Designing a minibinder against a cytosolic protein

A phenylalanine stands out in a loop of the target, a cytosolic protein or possibly one domain of it. A tyrosine and an isoleucine lie further along that loop, with helical glutamates nearby.

Target sequence: MKSIYDVQQFLKKYGTFIYIGDRSADLELMEEELMELRQSQLIDPKDFQTALLLVRHERQLQLKNKR

Starting minibinder, 94 residues: SPEARRERRRSELIAQMRFAGQLAKTVLALQKLGREEDVPASLYHILGEVADDGPLADIRRRFLAPLADPGATADELLALAQEIRQEYVEKLAQ

Structure prediction before any mutation:
């Protein structure tokens, strides 16, 4: 798992489909859904940590580039 | 086995509840962005990922008429998603 695309495919595997149509909003919901899946013990802790770091990194990039 | 069938049914109810919640969160996010006109397109995208014969198919079917109605509002679509989610919450409590 190396990209936001990989996180999206991972989430789809767990029945999570995110299509708001705004990059920052999509990333925010991805983070929320990852947290919910982890709290429900539906995903492995290592997959969760990797996916969460990728999403948070991309959210930081979006904040720097938002105009 | 009967136990395995109960666990599959419980897992499907959880997936159904979660999916209805995702539809509601999508509407809420677009409302927050002031983009309520984009709600039908976003919901169509999400529902397009749903198999016709899977555990989410009933939820997809319930949205077809509302999404085809040009008079349907974001608030009405949100209310439908929340109603569906609550129905599955109640089934899980039984």

Nothing here is measured: all structures and binding effects are computational predictions.

Helices 1 and 2 of the binder supply most of the starting interface. Each step applies several substitutions to the current lead, the best design so far, beginning with the starting design.

1. Do R18Y, S42A and L56M tend to improve or spoil binding? Result: They are predicted to spoil it badly. In the current lead, Arg18 on helix 1 hydrogen-bonds to target Thr16 and forms salt bridges with target Glu33 and Glu36. Binder Ser42 on helix 2 bonds to the backbone of target Tyr19 and Ile20, while binder Leu56 on helix 3 only grazes target Phe17. The variant has no reliable pose, so its contacts are unknown, but losing both a positive charge and the serine hydroxyl is a plausible cause. The starting design stays.

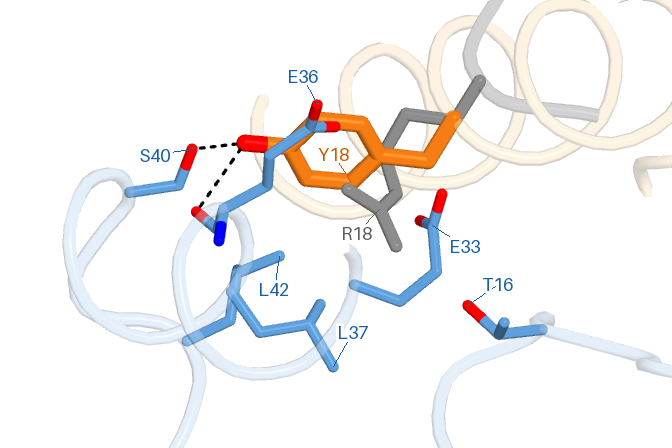
R18Y, with the old side chain gray, the new one orange, and target residues including Thr16, Glu33 and Glu36 blue. The close-ups each come from a single predicted structure, whose polar contacts are dashed; a bond that most other predictions lack is treated as absent in the text.

2. True or false: with F19M, A29G, I46F and E49V, the binder is no longer predicted to bind as well as the current lead? Result: True, predicted binding is far weaker, and the variant is dropped. The lead's Phe19, Ala29 and Ile46 rest against target Phe17, Ile20 and Tyr19, respectively, and its Glu49 pairs with target Lys12. No dependable complex emerges after the change. Valine cannot keep that salt bridge, and glycine may loosen helix 1.

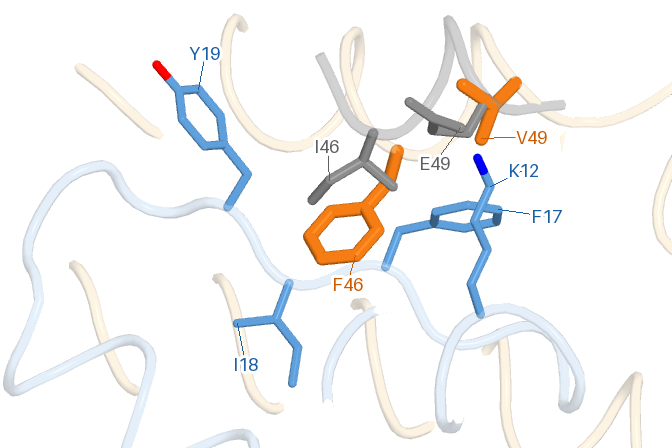
I46F and E49V with target Lys12, Phe17, Ile18 and Tyr19.

3. After F19N, L30A and E49D, does the binder attach better than before? Result: No, it is predicted to attach much less well, so the lead stands. Binder Phe19 and Leu30 on helix 1 originally cover target Phe17 and Ile20. The variant's placement is uncertain, but polar asparagine and small alanine would offer less hydrophobic surface. Aspartate keeps the charge of binder Glu49, yet may be too short to reach target Lys12.

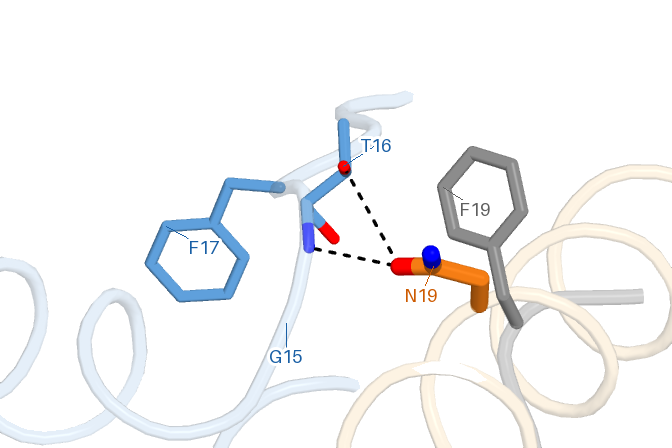
F19N with target Gly15, Thr16 and Phe17.

4. Would the R18F, K25N, A29W and E49I variant be expected to bind less well than the current lead? Result: Yes, much weaker binding is predicted, and the lead is kept. Binder Arg18 and Lys25 pair with target Glu33 and Glu36, and binder Glu49 with target Lys12. The variant neutralizes all these binder positions and finds no convincing pose. Lost charge pairing is a likely reason, and tryptophan may also crowd target Ile20.

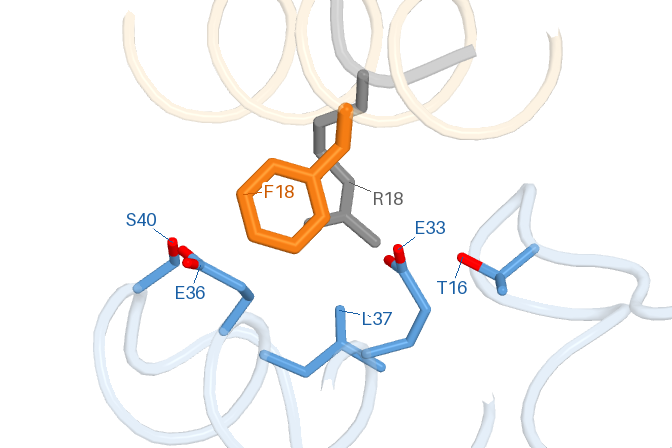
R18F with target Thr16, Glu33, Glu36 and Leu37.

5. What effect do R18K, K25E, E49S and L56M have on affinity? Result: Predicted affinity decreases sharply, and none is retained. Without a trustworthy pose, the explanation rests on the old contacts. Glutamate replacing binder Lys25 would face the like charges of target Glu33 and Glu36, and serine gives up the salt bridge to target Lys12. Lysine preserves the charge of binder Arg18 but lacks its broad hydrogen-bonding group.

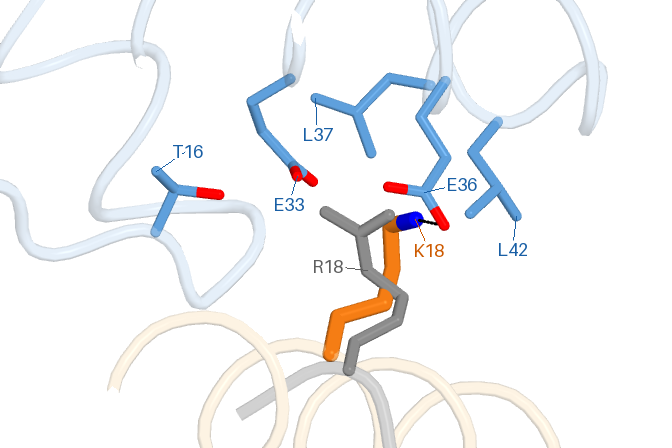
R18K with target Thr16, Glu33, Glu36 and Leu37.

6. Is the S11R, A15M, L30N and P40R variant worth pursuing for binding? Result: Yes, it is predicted to bind better and becomes the current lead. On helix 1, Met15 reaches target Tyr14, where alanine had no stable contact, and Asn30 trades leucine's packing against target Ile20 for a hydrogen bond to its backbone. Neither new arginine engages the target consistently. Elsewhere, binder Val50 and Leu56 settle against target Phe17, while binder Lys25 leaves target Leu29 and binder Ser42 loses its bond to the target Tyr19 backbone. The new contacts may outweigh those lost, but no single substitution can be credited.

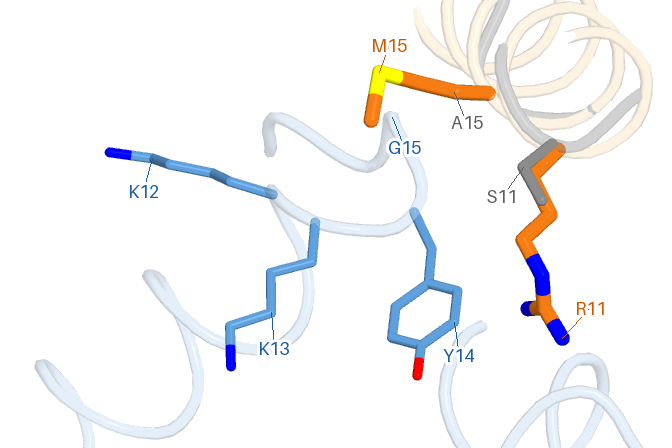
A15M and S11R with target Lys12, Lys13, Tyr14 and Gly15.

7. Do M15A, Q22I and V50L tend to improve or spoil binding? Result: They are predicted to improve it, and all are carried into the new lead. On helix 1, Ile22 keeps glutamine's contact with target Thr16 and also lies against target Glu33. Leu50, in a binder loop, meets target Phe17 as valine did. Binder Ala15 now only brushes target Tyr14 and Gly15, so the methionine contact appears dispensable. A closer nonpolar fit at binder position 22 or 50 may explain the gain.

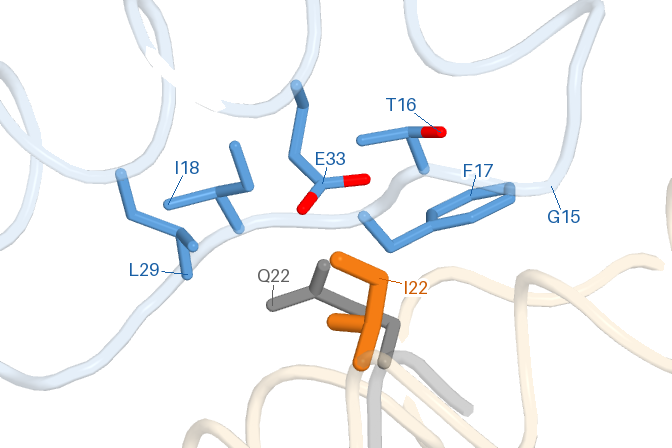
Q22I with target Thr16, Phe17, Leu29 and Glu33.

8. True or false: with R18M, I22M, I46M and L56I, the binder is no longer expected to bind as well as the current lead? Result: True, modelled binding is far weaker, and the lead is unchanged. Its Arg18 bonds to target Thr16 and the Tyr14 backbone and pairs with target Glu33, a polar network methionine cannot reproduce. The other substitutions stay hydrophobic but reshape side chains that meet target Thr16, Phe17 and Tyr19. Either kind of change could explain why the variant cannot be placed reliably.

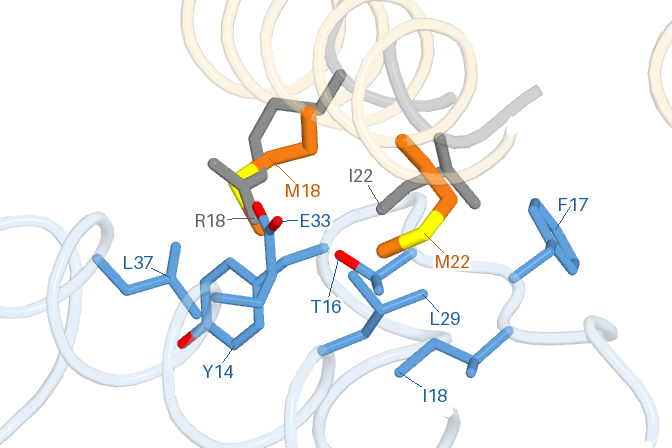
R18M and I22M with target Tyr14, Thr16, Glu33 and Leu37.

9. After R35M, I46V and E49D, does the binder attach better than before? Result: No, it is expected to attach far less well and is set aside. In the lead, loop residue Arg35 hydrogen-bonds to the backbone of target Gly21, which a methionine side chain cannot do. Valine and aspartate shorten helix 2 side chains that reach target Phe17, Tyr19 and Lys12. The new pose is unresolved, but even these conservative changes could leave gaps.

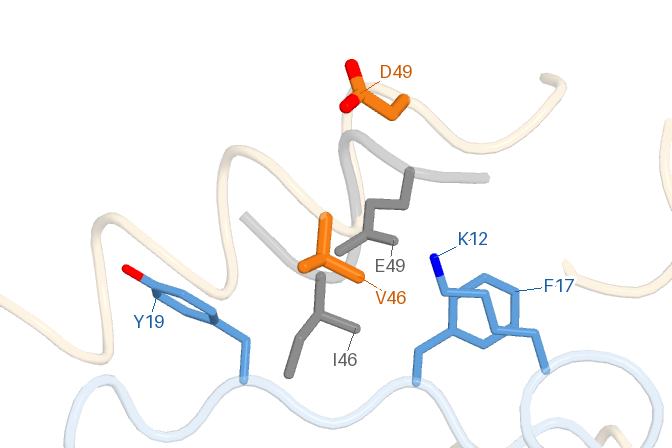
I46V and E49D with target Lys12, Phe17 and Tyr19.

10. Would the A29V, I46K and L50Y variant be expected to bind less well than the current lead? Result: Yes, a large loss is predicted, so the lead holds. Binder Ile46 lies against target Phe17 and Tyr19, with binder Leu50 also touching that phenylalanine. Lysine would bring a charge into this cluster, and tyrosine extra bulk. Valine may be too wide where binder Ala29 meets target Ile20, though no credible pose is available to check this.

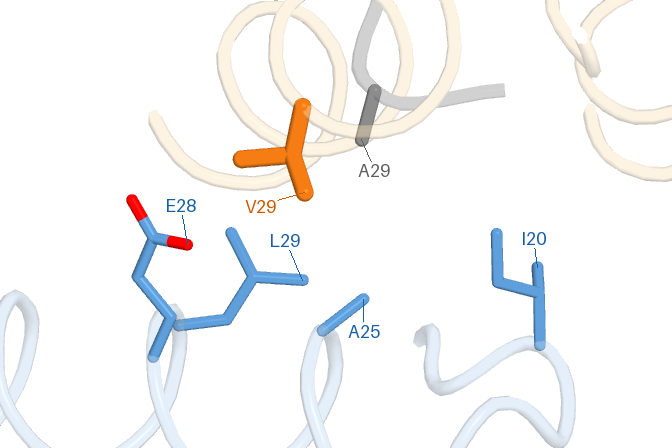
A29V with target Ile20, Ala25, Glu28 and Leu29.

11. What effect do A29I, S42L and L56Q have on affinity? Result: Computed affinity falls steeply, and the variant is discarded. The lead's small Ala29 and Ser42 both meet target Ile20, the serine through a hydrogen bond to its backbone. Larger replacements could push the target loop away, consistent with the lack of a settled pose. Glutamine also puts a polar group where binder Leu56 touches target Phe17.

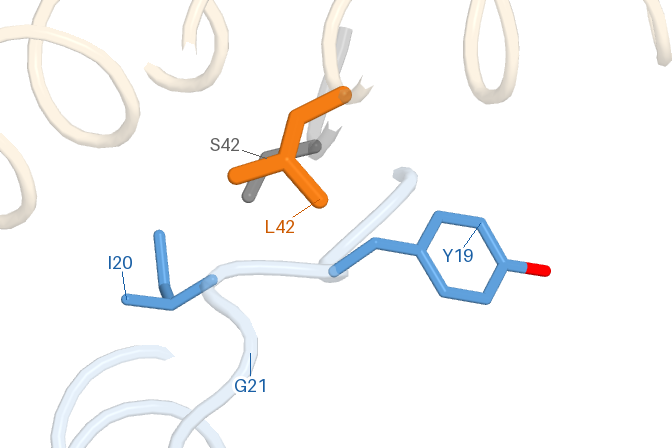
S42L with target Tyr19, Ile20 and Gly21.

12. Is the R35L, S42T and I46V variant worth pursuing for binding? Result: No, it is predicted to bind far worse than the lead. Binder Arg35 and Ser42 hold the target backbone at Gly21 and Ile20. Leucine has no side-chain donor, and threonine keeps a hydroxyl but adds a methyl that may misalign it. Valine could thin the packing against target Phe17 and Tyr19. The modelled complex is too uncertain to distinguish these possibilities.

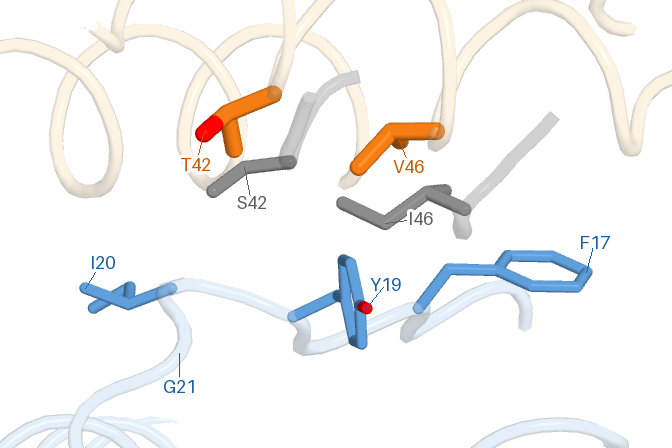
S42T and I46V with target Phe17, Tyr19, Ile20 and Gly21.

13. Do K25A, R35K, I46R and L50E tend to improve or spoil binding? Result: They are predicted to spoil it severely, leaving the lead in place. Alanine removes the salt bridges from binder Lys25 to target Glu33 and Glu36, and lysine may not reach target Gly21 as binder Arg35 does. Binder Ile46 and Leu50, both against target Phe17, become charged. No clear binding arrangement results, and the cost cannot be divided among the substitutions.

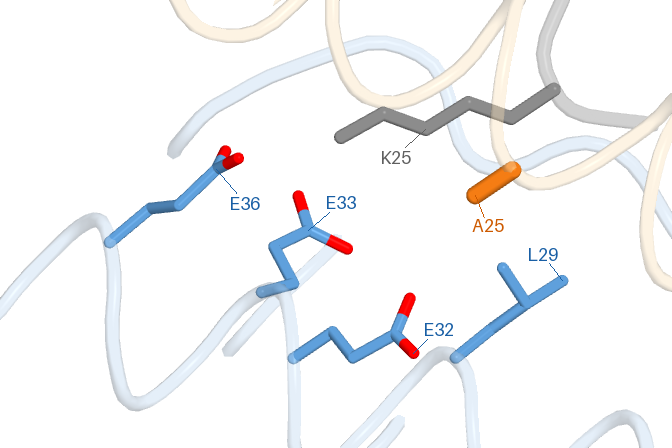
K25A with target Leu29, Glu32, Glu33 and Glu36.

14. True or false: with A15N, R18Q and I46R, the binder is no longer predicted to bind as well as the current lead? Result: True, it is expected to bind much less well and is not adopted. Binder Ala15 hardly meets the target, so the other positions are likelier causes of the poorly defined pose. Glutamine can hydrogen-bond but lacks the charge that binder Arg18 offers target Glu33. Arginine probably fits target Phe17 and Tyr19 less snugly than the compact binder Ile46.

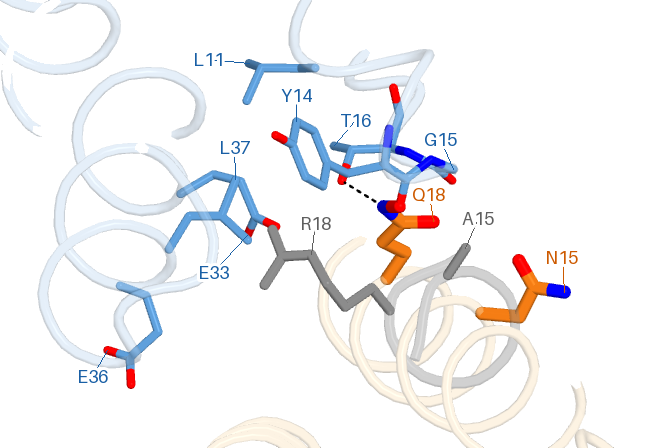
R18Q and A15N with target Tyr14, Gly15, Thr16 and Glu33.

15. After A15V, N30L and L50E, does the binder attach better than before? Result: No, predicted attachment is about the same, and the lead stays. Binder Val15 gains packing against target Tyr14, binder Leu30 swaps the backbone bond for packing against target Ile20, and binder Glu50 loses leucine's contact with target Phe17. Binder Arg18, Lys25 and Thr26 pick up contacts with target Tyr14, Leu29 and Ile20, respectively, while binder Ser42 slips off target Tyr19. Gains may offset losses, and neither Asn30 nor Leu50 seems indispensable to the binder.

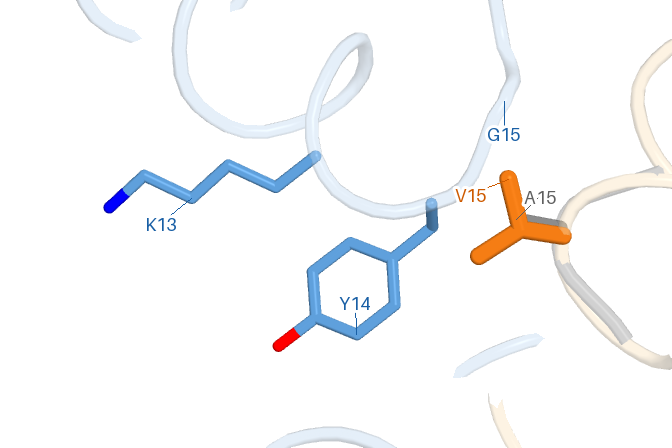
A15V with target Lys13, Tyr14 and Gly15.

16. Would the S42I, E49F and L50M variant be expected to bind less well than the current lead? Result: Yes, far weaker binding is predicted, and the lead is retained. Isoleucine cannot make serine's hydrogen bond to the target Ile20 backbone, nor can phenylalanine form glutamate's salt bridge with target Lys12. The variant's contacts cannot be established, but since binder position 50 tolerates a change in step 15, these polar losses seem the likelier explanation.

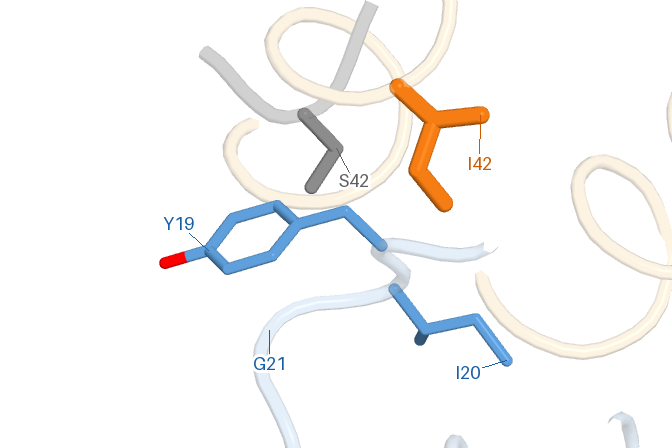
S42I with target Tyr19, Ile20 and Gly21.

17. What effect do I22R, K25R and H45Y have on affinity? Result: Predicted affinity decreases greatly, and none is kept. In the lead, Ile22 and Lys25 both meet target Glu33, and His45 on helix 2 leans on target Tyr19. Arginines might seem suited to this acidic patch, and tyrosine keeps a ring, so the old contacts do not readily explain the absence of a reliable pose. Crowding by larger side chains is one possibility.

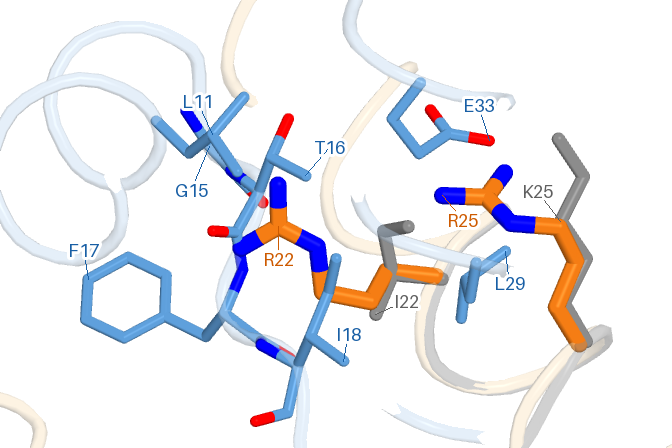
K25R and I22R with target Thr16, Phe17, Leu29 and Glu33.

The best design overall comes from step 7. It carries S11R, Q22I, L30N, P40R and V50L and is predicted to bind far better than the start, with a confidently modelled interface.

Final sequence: SPEARRERRRRELIAQMRFAGILAKTVLANQKLGREEDVRASLYHILGELADDGPLADIRRRFLAPLADPGATADELLALAQEIRQEYVEKLAQ

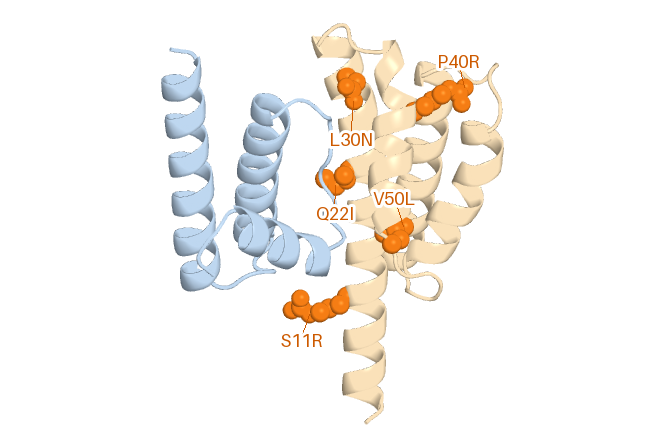
The whole final complex, with the target pale blue, the binder pale orange and side chains that differ from the start as orange spheres.

The predictions favor a binder that surrounds target Phe17 with hydrophobic side chains, here Phe19, Ile46, Leu50 and Leu56, and meets target Tyr19 with His45 and Ile46. They also favor complementary charges: binder Arg18 and Lys25 facing the target's Glu33 and Glu36 patch, and binder Glu49 facing target Lys12. The target backbone at Ile20 and Gly21 suits hydrogen-bonding partners such as binder Ser42, Arg35 and Asn30. A small Ala29 and a nonpolar Ile22 round out the preferred binder face, while positions 15, 30 and 50 allow some variation.

The predictions argue against removing or reversing those charges, enlarging binder Ala29 or Ser42, and reshaping or charging binder Ile46. Because every substitution comes in a group, each of these preferences remains an inference.